Mutations in a minibinder against a 2Fe-2S ferredoxin

The target is a 2Fe-2S ferredoxin from Cytophagales: MPRILIRNLNDKVVTAKDNSTSILNIIHESGIDWMHACGAKGRCTSCKMIVHEGLDKMGEDSEAEKRFRAMGRLKDNQRLACQNQLTADLEVSVAEENKFPHMNYSE

The starting binder has 76 residues: GEEELPDYSEEQEKKAIAMHKEMSAIVAEGKNSVERMKELIKKYGKEDFIKLHLYSFAEDPESKIHKLTKKVLFNQ

Structure prediction before any mutation:
């Protein structure tokens, strides 16, 4: 099963139990809080991942990602966790603006 | 037919993020959750809370935040 490494959460590794669900669900099922202010509906960019490794192995942009990228609200190295499945190993970071005050990030 | 909700503006997204950070902290800490959620709804305004949070989370009945929100709104 593919894995997610979250660099600025002390290199936490999350392994998918089931790759038929979104990356966001995989992260949440591992007990990790991840911002999803629109309820994972593809109506905002708050679930974005800054992708350091594995970006070239992710699929095409979802319709939501296309819209936000066209608006300049999603950068080239960012993908929405709620709009993608985990199909290959990824290394990501949490965006600063989306960090929770009750979590301990490593930068 | 179904009605599509509009994308959050940048301002709406910033507000929703701030609200969600506070709601998630309330749930994670687990103390005085009902009262703290009432104060949060008052702080942001009931209309914005409904538009920016409740509609988006209405279909997730197992969410701890959604459960707390329903308890607060229906127990007023």
């Amino acid at each position: 099963m593919p894995r997610i490494l979250i660099r600025n959460l002390n290199d936490k590794v999350v392994t998918a139990k089931d790759n038929s669900t979104s990356i966001l669900n995989i992260i949440h099922e591992s007990g990790i809080d991840w911002m999803h202010a629109c309820g994972a509906k593809g109506r905002c960019t708050s679930c974005k991942m800054i992708v350091h490794e594995g970006l070239d192995k992710m699929g095409e942009d979802s319709e939501a990602e296309k819209r936000f990228r066209a608006m300049g609200r999603l950068k080239d190295n960012q993908r929405l966790a709620c709009q993608n499945q985990l199909t290959a190993d990824l290394e990501v970071s949490v965006a600063e603006e989306n960090k929770f005050p009750h979590m301990n990030y490593s930068e | 037919g179904e009605e599509e909700l509009p994308d959050y503006s940048e301002e709406q997204e910033k507000k929703a993020i701030a609200m969600h950070k506070e709601m998630s902290a309330i749930v994670a800490e687990g103390k005085n959750s009902v009262e703290r959620m009432k104060e949060l709804i008052k702080k942001y305004g009931k209309e914005d809370f409904i538009k920016l949070h409740l509609y988006s989370f209405a279909e997730d009945p197992e969410s701890k935040i959604h459960k707390l929100t329903k308890k607060v709104l229906f127990n007023q």

The site consists mostly of target loops, spanning Met35 to Ser46, Arg73, and Glu97 to His102, with a helix supplying Arg67 and Phe68. The binder meets it through its N-terminal loop, its first helix and the end of its third helix. All structures here are predicted, and every binding outcome is computed from their interfaces rather than measured. Each mutant is made from and compared with the baseline, the best design so far.

With isoleucine in place of Ala16, in the binder's first helix, predicted binding is weaker. Alanine only grazes the target's Ala37, while isoleucine presses against it. However, the binder's His20, Ser56 and Phe57 lose contact with the target's Met35, Cys38 and His36, respectively, suggesting that the added bulk pushes the surfaces apart.

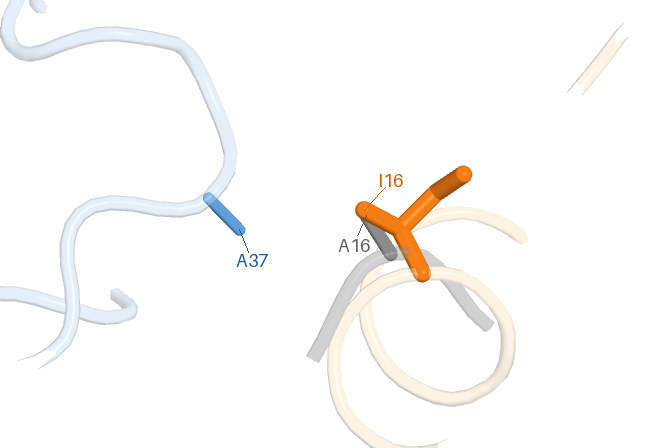
Isoleucine replaces Ala16 near target Ala37, with the old side chain gray, the new one orange and the target's residues blue. Here and below, any dashes link polar atoms that lie close in one sampled model; the text goes by what most predictions agree on, which may be fewer bonds.

Tyrosine in place of Ser56, in the third helix, is predicted to improve binding. Serine touches the target's Cys38 and hydrogen-bonds to its backbone. Tyrosine gives up that bond but lies against both Cys38 and Arg43, and its backbone bonds to the target's Lys41. The binder's Tyr8 also gains a hydrogen bond to the backbone of target Ala37. The ring probably covers this loop better than serine can, and the mutant becomes the baseline.

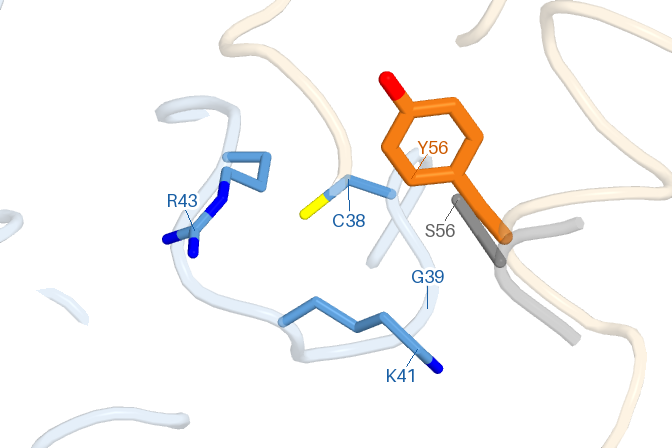
Tyrosine replaces Ser56 near target Cys38, Gly39, Lys41 and Arg43.

Tyrosines in place of both Glu4, in the N-terminal loop, and Glu13, in the first helix, make predicted affinity fall sharply. Position 4 has no lasting contact in either form. Tyr13 keeps glutamate's hydrogen bonds to the target's Thr45 but loses the salt bridge to Arg73, which the binder's Glu10 takes up. A bulky ring may fit poorly here, although the two mutations cannot be judged separately.

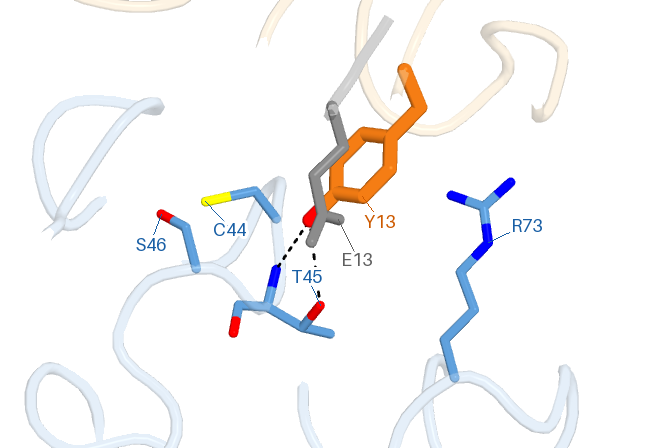
Tyrosine replaces Glu13 near target Cys44, Thr45, Ser46 and Arg73.

The next mutant has tyrosine in place of Asp7, in the N-terminal loop, and aspartate in place of Glu13. Its predicted binding is much weaker. Tyr7 spreads over the target's Arg43, Ala64, Arg67 and Phe68, but offers Arg67 a hydrogen bond where there was a salt bridge. The shorter Asp13 retains the bridge to Arg73 while losing contact with Cys44 and the Thr45 backbone. Either mutation could be responsible.

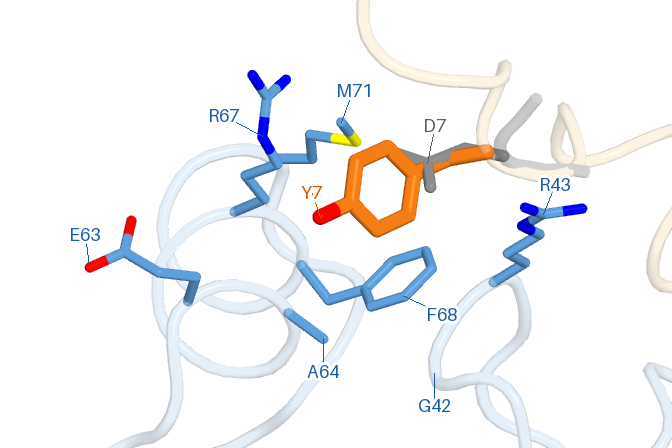
Tyrosine replaces Asp7 near target Arg43, Ala64, Arg67 and Phe68.

Isoleucine in place of Lys21, farther along the first helix, is predicted to be harmless, though no improvement. Lysine touches the target's Pro101 and hydrogen-bonds to the Glu97 backbone. Isoleucine trades that bond for nonpolar contact with Met35 and Phe100, apparently an even exchange. The baseline keeps lysine.

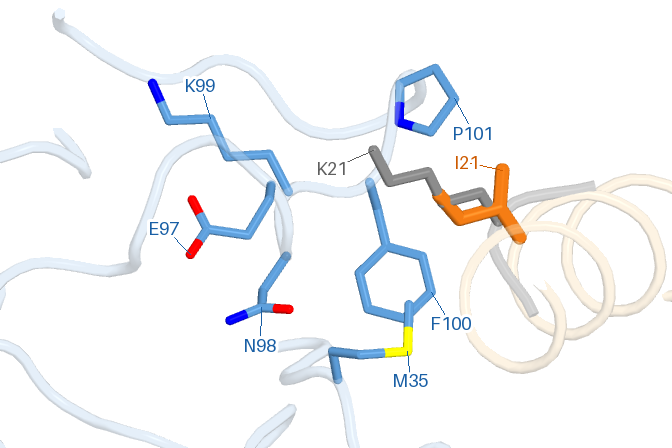
Isoleucine replaces Lys21 near target Met35, Glu97, Phe100 and Pro101.

Threonine in place of Ser9, just before the first helix, together with aspartate in place of Tyr56, is predicted to impair binding. Position 9 merely brushes the target's Arg73 either way. Asp56 still touches Cys38 and forms a salt bridge with Arg43, but the backbone bond to Lys41 disappears. Losing the ring is the likelier cause, though this pair does not isolate it.

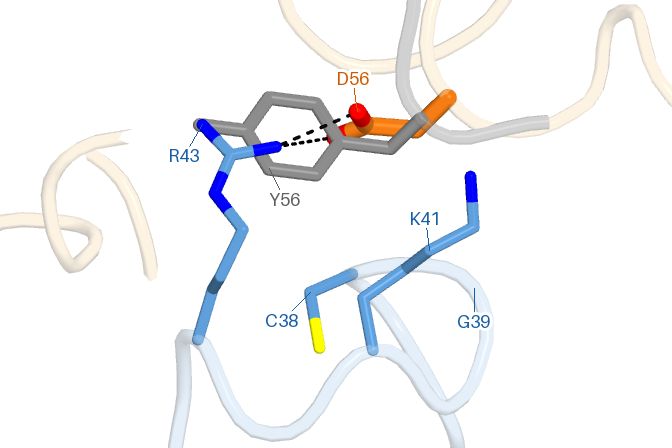
Aspartate replaces Tyr56 near target Cys38, Gly39, Lys41 and Arg43.

With histidine in place of Ile17, in the first helix, predicted affinity holds about steady. Isoleucine rests against the target's Met35 and Ser46. Histidine keeps Met35, leaves Ser46, and hydrogen-bonds to Asn98 and the Glu97 backbone. The new bonds may only repay the cost of burying a polar group, and the mutation is not retained.

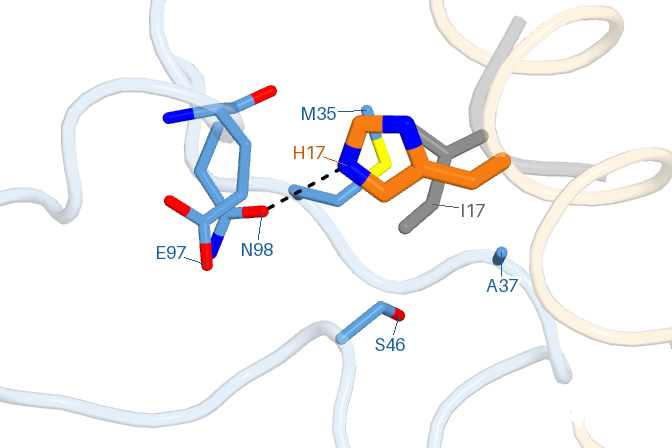
Histidine replaces Ile17 near target Met35, Ser46, Glu97 and Asn98.

Predicted affinity falls steeply with phenylalanine in place of Lys21 and glutamate in place of Tyr56. Phe21 loses the bond to the target's Glu97 but lies along Met35, Lys99, Phe100 and Pro101. Glu56 leaves Cys38, Lys41 and Arg43, and scarcely reaches His36 and Gly39. Since position 21 tolerates isoleucine, suspicion falls on position 56, although the phenyl ring may contribute.

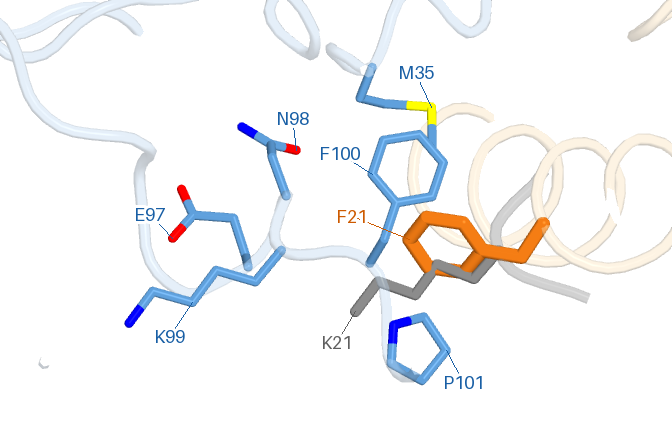
Phenylalanine replaces Lys21 near target Met35, Glu97, Lys99, Phe100 and Pro101.

Serine in place of Glu13 leaves predicted binding essentially unchanged, and the baseline stands. Glutamate's contacts with the target's Cys44 and Thr45 vanish, and its salt bridge to Arg73 becomes a hydrogen bond. The binder's Glu10 now bridges to Arg73, perhaps compensating. That same substitute bridge accompanies Tyr13, so the earlier double mutant's decline is hard to blame on the charge at position 13 alone.

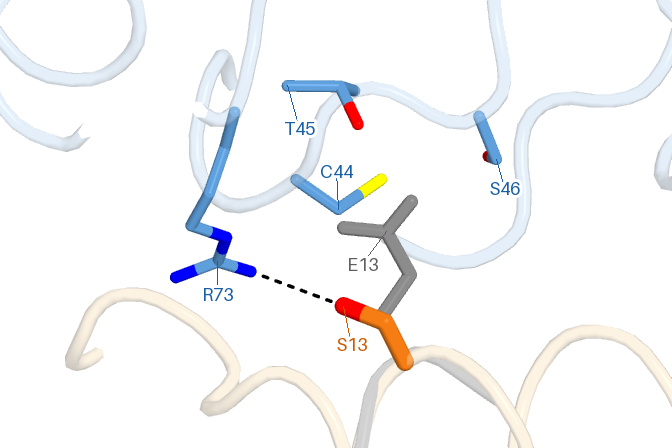
Serine replaces Glu13 near target Cys44, Thr45, Ser46 and Arg73.

Lysine in place of Leu5, in the N-terminal loop, combined with arginine in place of Lys21, is predicted to be neither helpful nor harmful. Lys5 keeps the backbone bond to the target's Arg43 but loses contact with Lys41. Arg21 keeps lysine's partners, adds Met35 and Phe100, and bonds to the Lys99 backbone. The effects may cancel or may both be small, and neither mutation is kept.

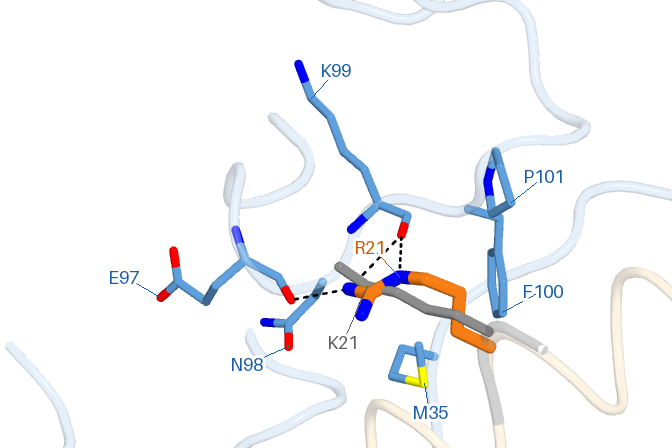
Arginine replaces Lys21 near target Met35, Glu97, Lys99, Phe100 and Pro101.

Phenylalanine in place of Ala16 is predicted to be harmful. Like isoleucine, it makes fuller contact with the target's Ala37 than alanine does, but here the binder's Tyr8 loses its hold on that residue. Both results suggest that position 16 has little room to spare.

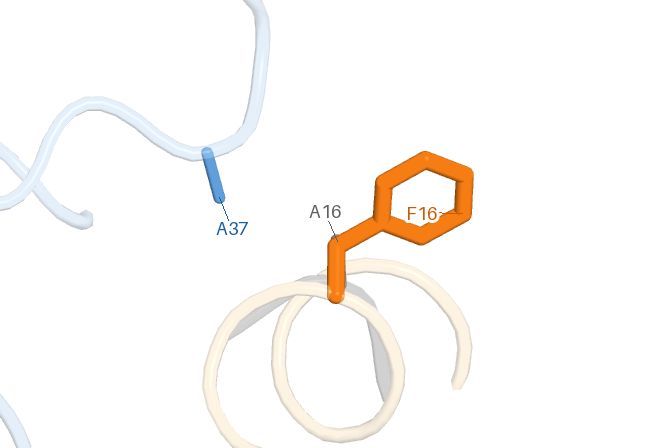
Phenylalanine replaces Ala16 near target Ala37.

When tryptophan stands in place of Tyr56, predicted binding is weaker. The larger ring lies against the target's His36 and Gly39, abandoning Cys38, Arg43 and the bond to Lys41. Aromatic character alone seems insufficient, and tyrosine's size and shape probably matter.

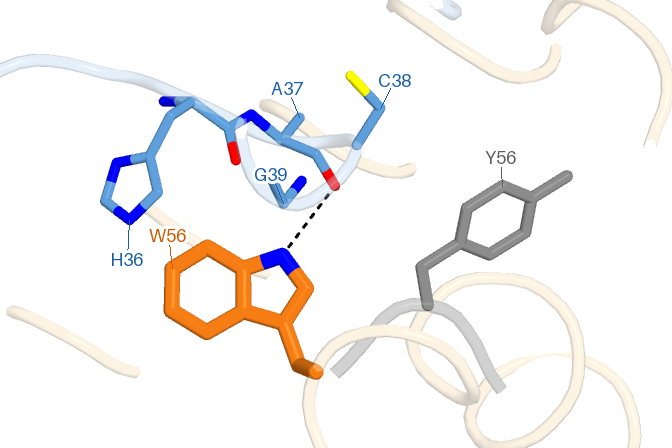
Tryptophan replaces Tyr56 near target His36, Ala37, Cys38 and Gly39, with the old binder laid onto the new pose.

Glutamine in place of Asp7 is predicted to impair binding severely. Contact with the target's Phe68 survives, and the only change in the contacts is that the salt bridge to Arg67 becomes a neutral hydrogen bond. Tyr7 makes the same exchange, so both results point to a need for negative charge opposite this arginine.

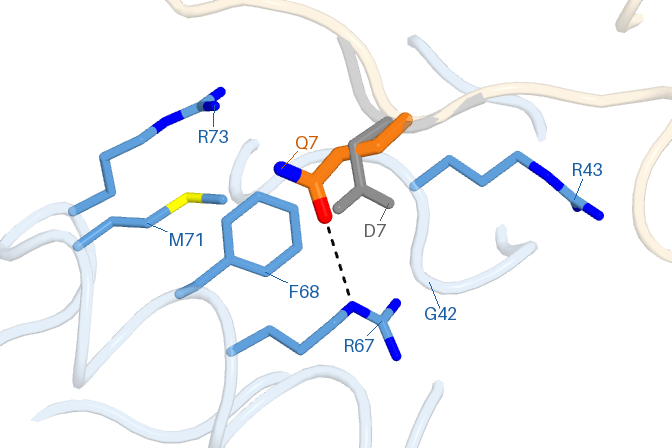
Glutamine replaces Asp7 near target Arg43, Arg67, Phe68 and Arg73.

Predicted affinity falls with methionine in place of Leu5. Methionine preserves leucine's contact with the target's Lys41 and its backbone bond to Arg43, and also leans against Arg43. Elsewhere, the binder's Tyr8 leaves Ala37, and Tyr56 shifts from Cys38 to His36. These rearrangements may matter, but the contacts give no clear explanation.

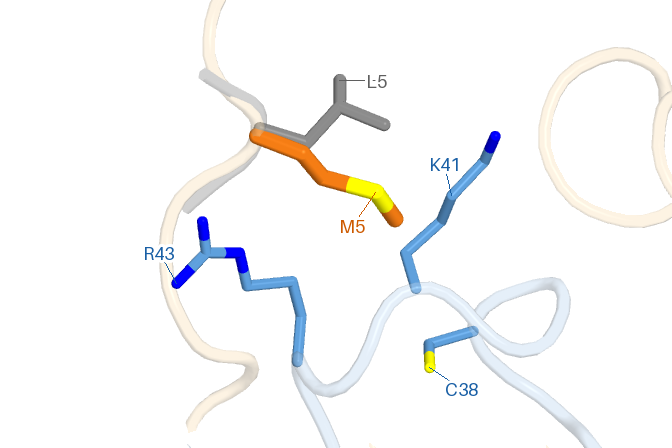
Methionine replaces Leu5 near target Cys38, Lys41 and Arg43.

Leucines in place of both Tyr8, in the N-terminal loop, and Ala25, in the first helix, make predicted binding stronger. Leu8 gives up the target's Ala37 but keeps Cys38, Cys44 and the backbone bonds to Arg43 and Arg73. Leu25 settles against Pro101 and His102, which alanine hardly reaches, and the binder's Glu13 regains a bond to the backbone of target Ser46. Added nonpolar contact at position 25 is a plausible cause, but neither mutation is tested alone. Both enter the baseline.

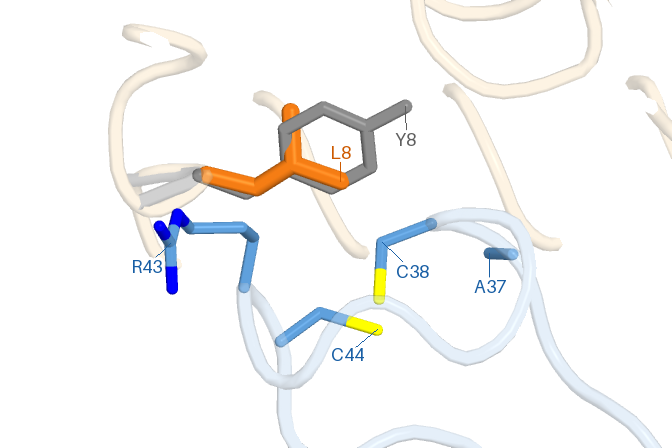
Leucine replaces Tyr8 near target Ala37, Cys38, Arg43 and Cys44.

Glutamate in place of Asp60, in the loop after the third helix, makes no appreciable difference to predicted binding. Aspartate has no stable partner, and the longer glutamate just skims the target's Gly39. The position appears peripheral, and aspartate stays.

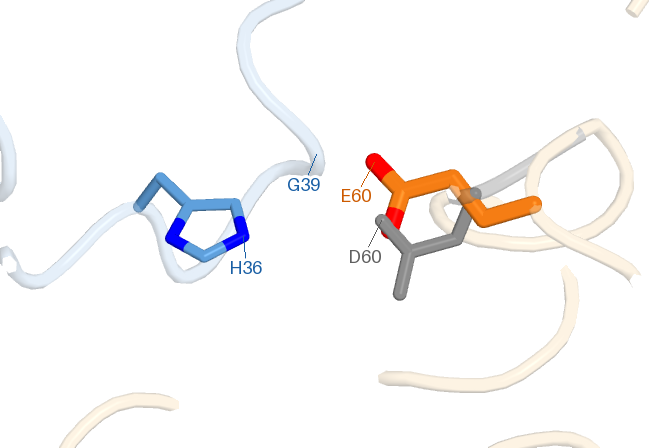
Glutamate replaces Asp60 near target His36 and Gly39.

The best design overall carries Leu8, Leu25 and Tyr56. Its interface is modelled with confidence, and its predicted binding is much stronger than that of the starting design.

Its sequence is: GEEELPDLSEEQEKKAIAMHKEMSLIVAEGKNSVERMKELIKKYGKEDFIKLHLYYFAEDPESKIHKLTKKVLFNQ

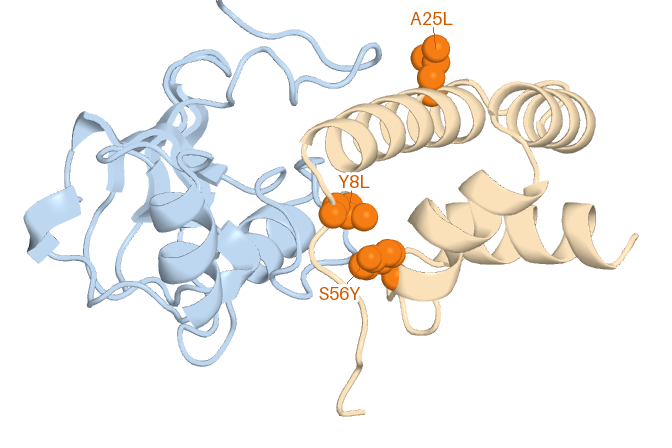
The final complex shows the target in pale blue and the binder in pale orange, with side chains that differ from the start as orange spheres.

Against this target, the predictions favor a negative charge at binder position 7, facing Arg67, and tyrosine at position 56, beside Cys38. They favor leucines at positions 8 and 25, as a pair, against the target's Cys38 and Cys44 and its Pro101 and His102, respectively, with the N-terminal loop keeping its backbone bonds to Arg43 and Arg73. Position 16 does best with the small alanine. There is more latitude at position 13, where serine matches glutamate, at 17, which accepts histidine, and at 21, which accepts isoleucine or, alongside Lys5, arginine. The predictions discourage a neutral residue at 7, bulk at 16, methionine at 5 and tryptophan at 56. Acids at 56, and tyrosine or aspartate at 13, also look unfavorable, though only on the evidence of double mutants.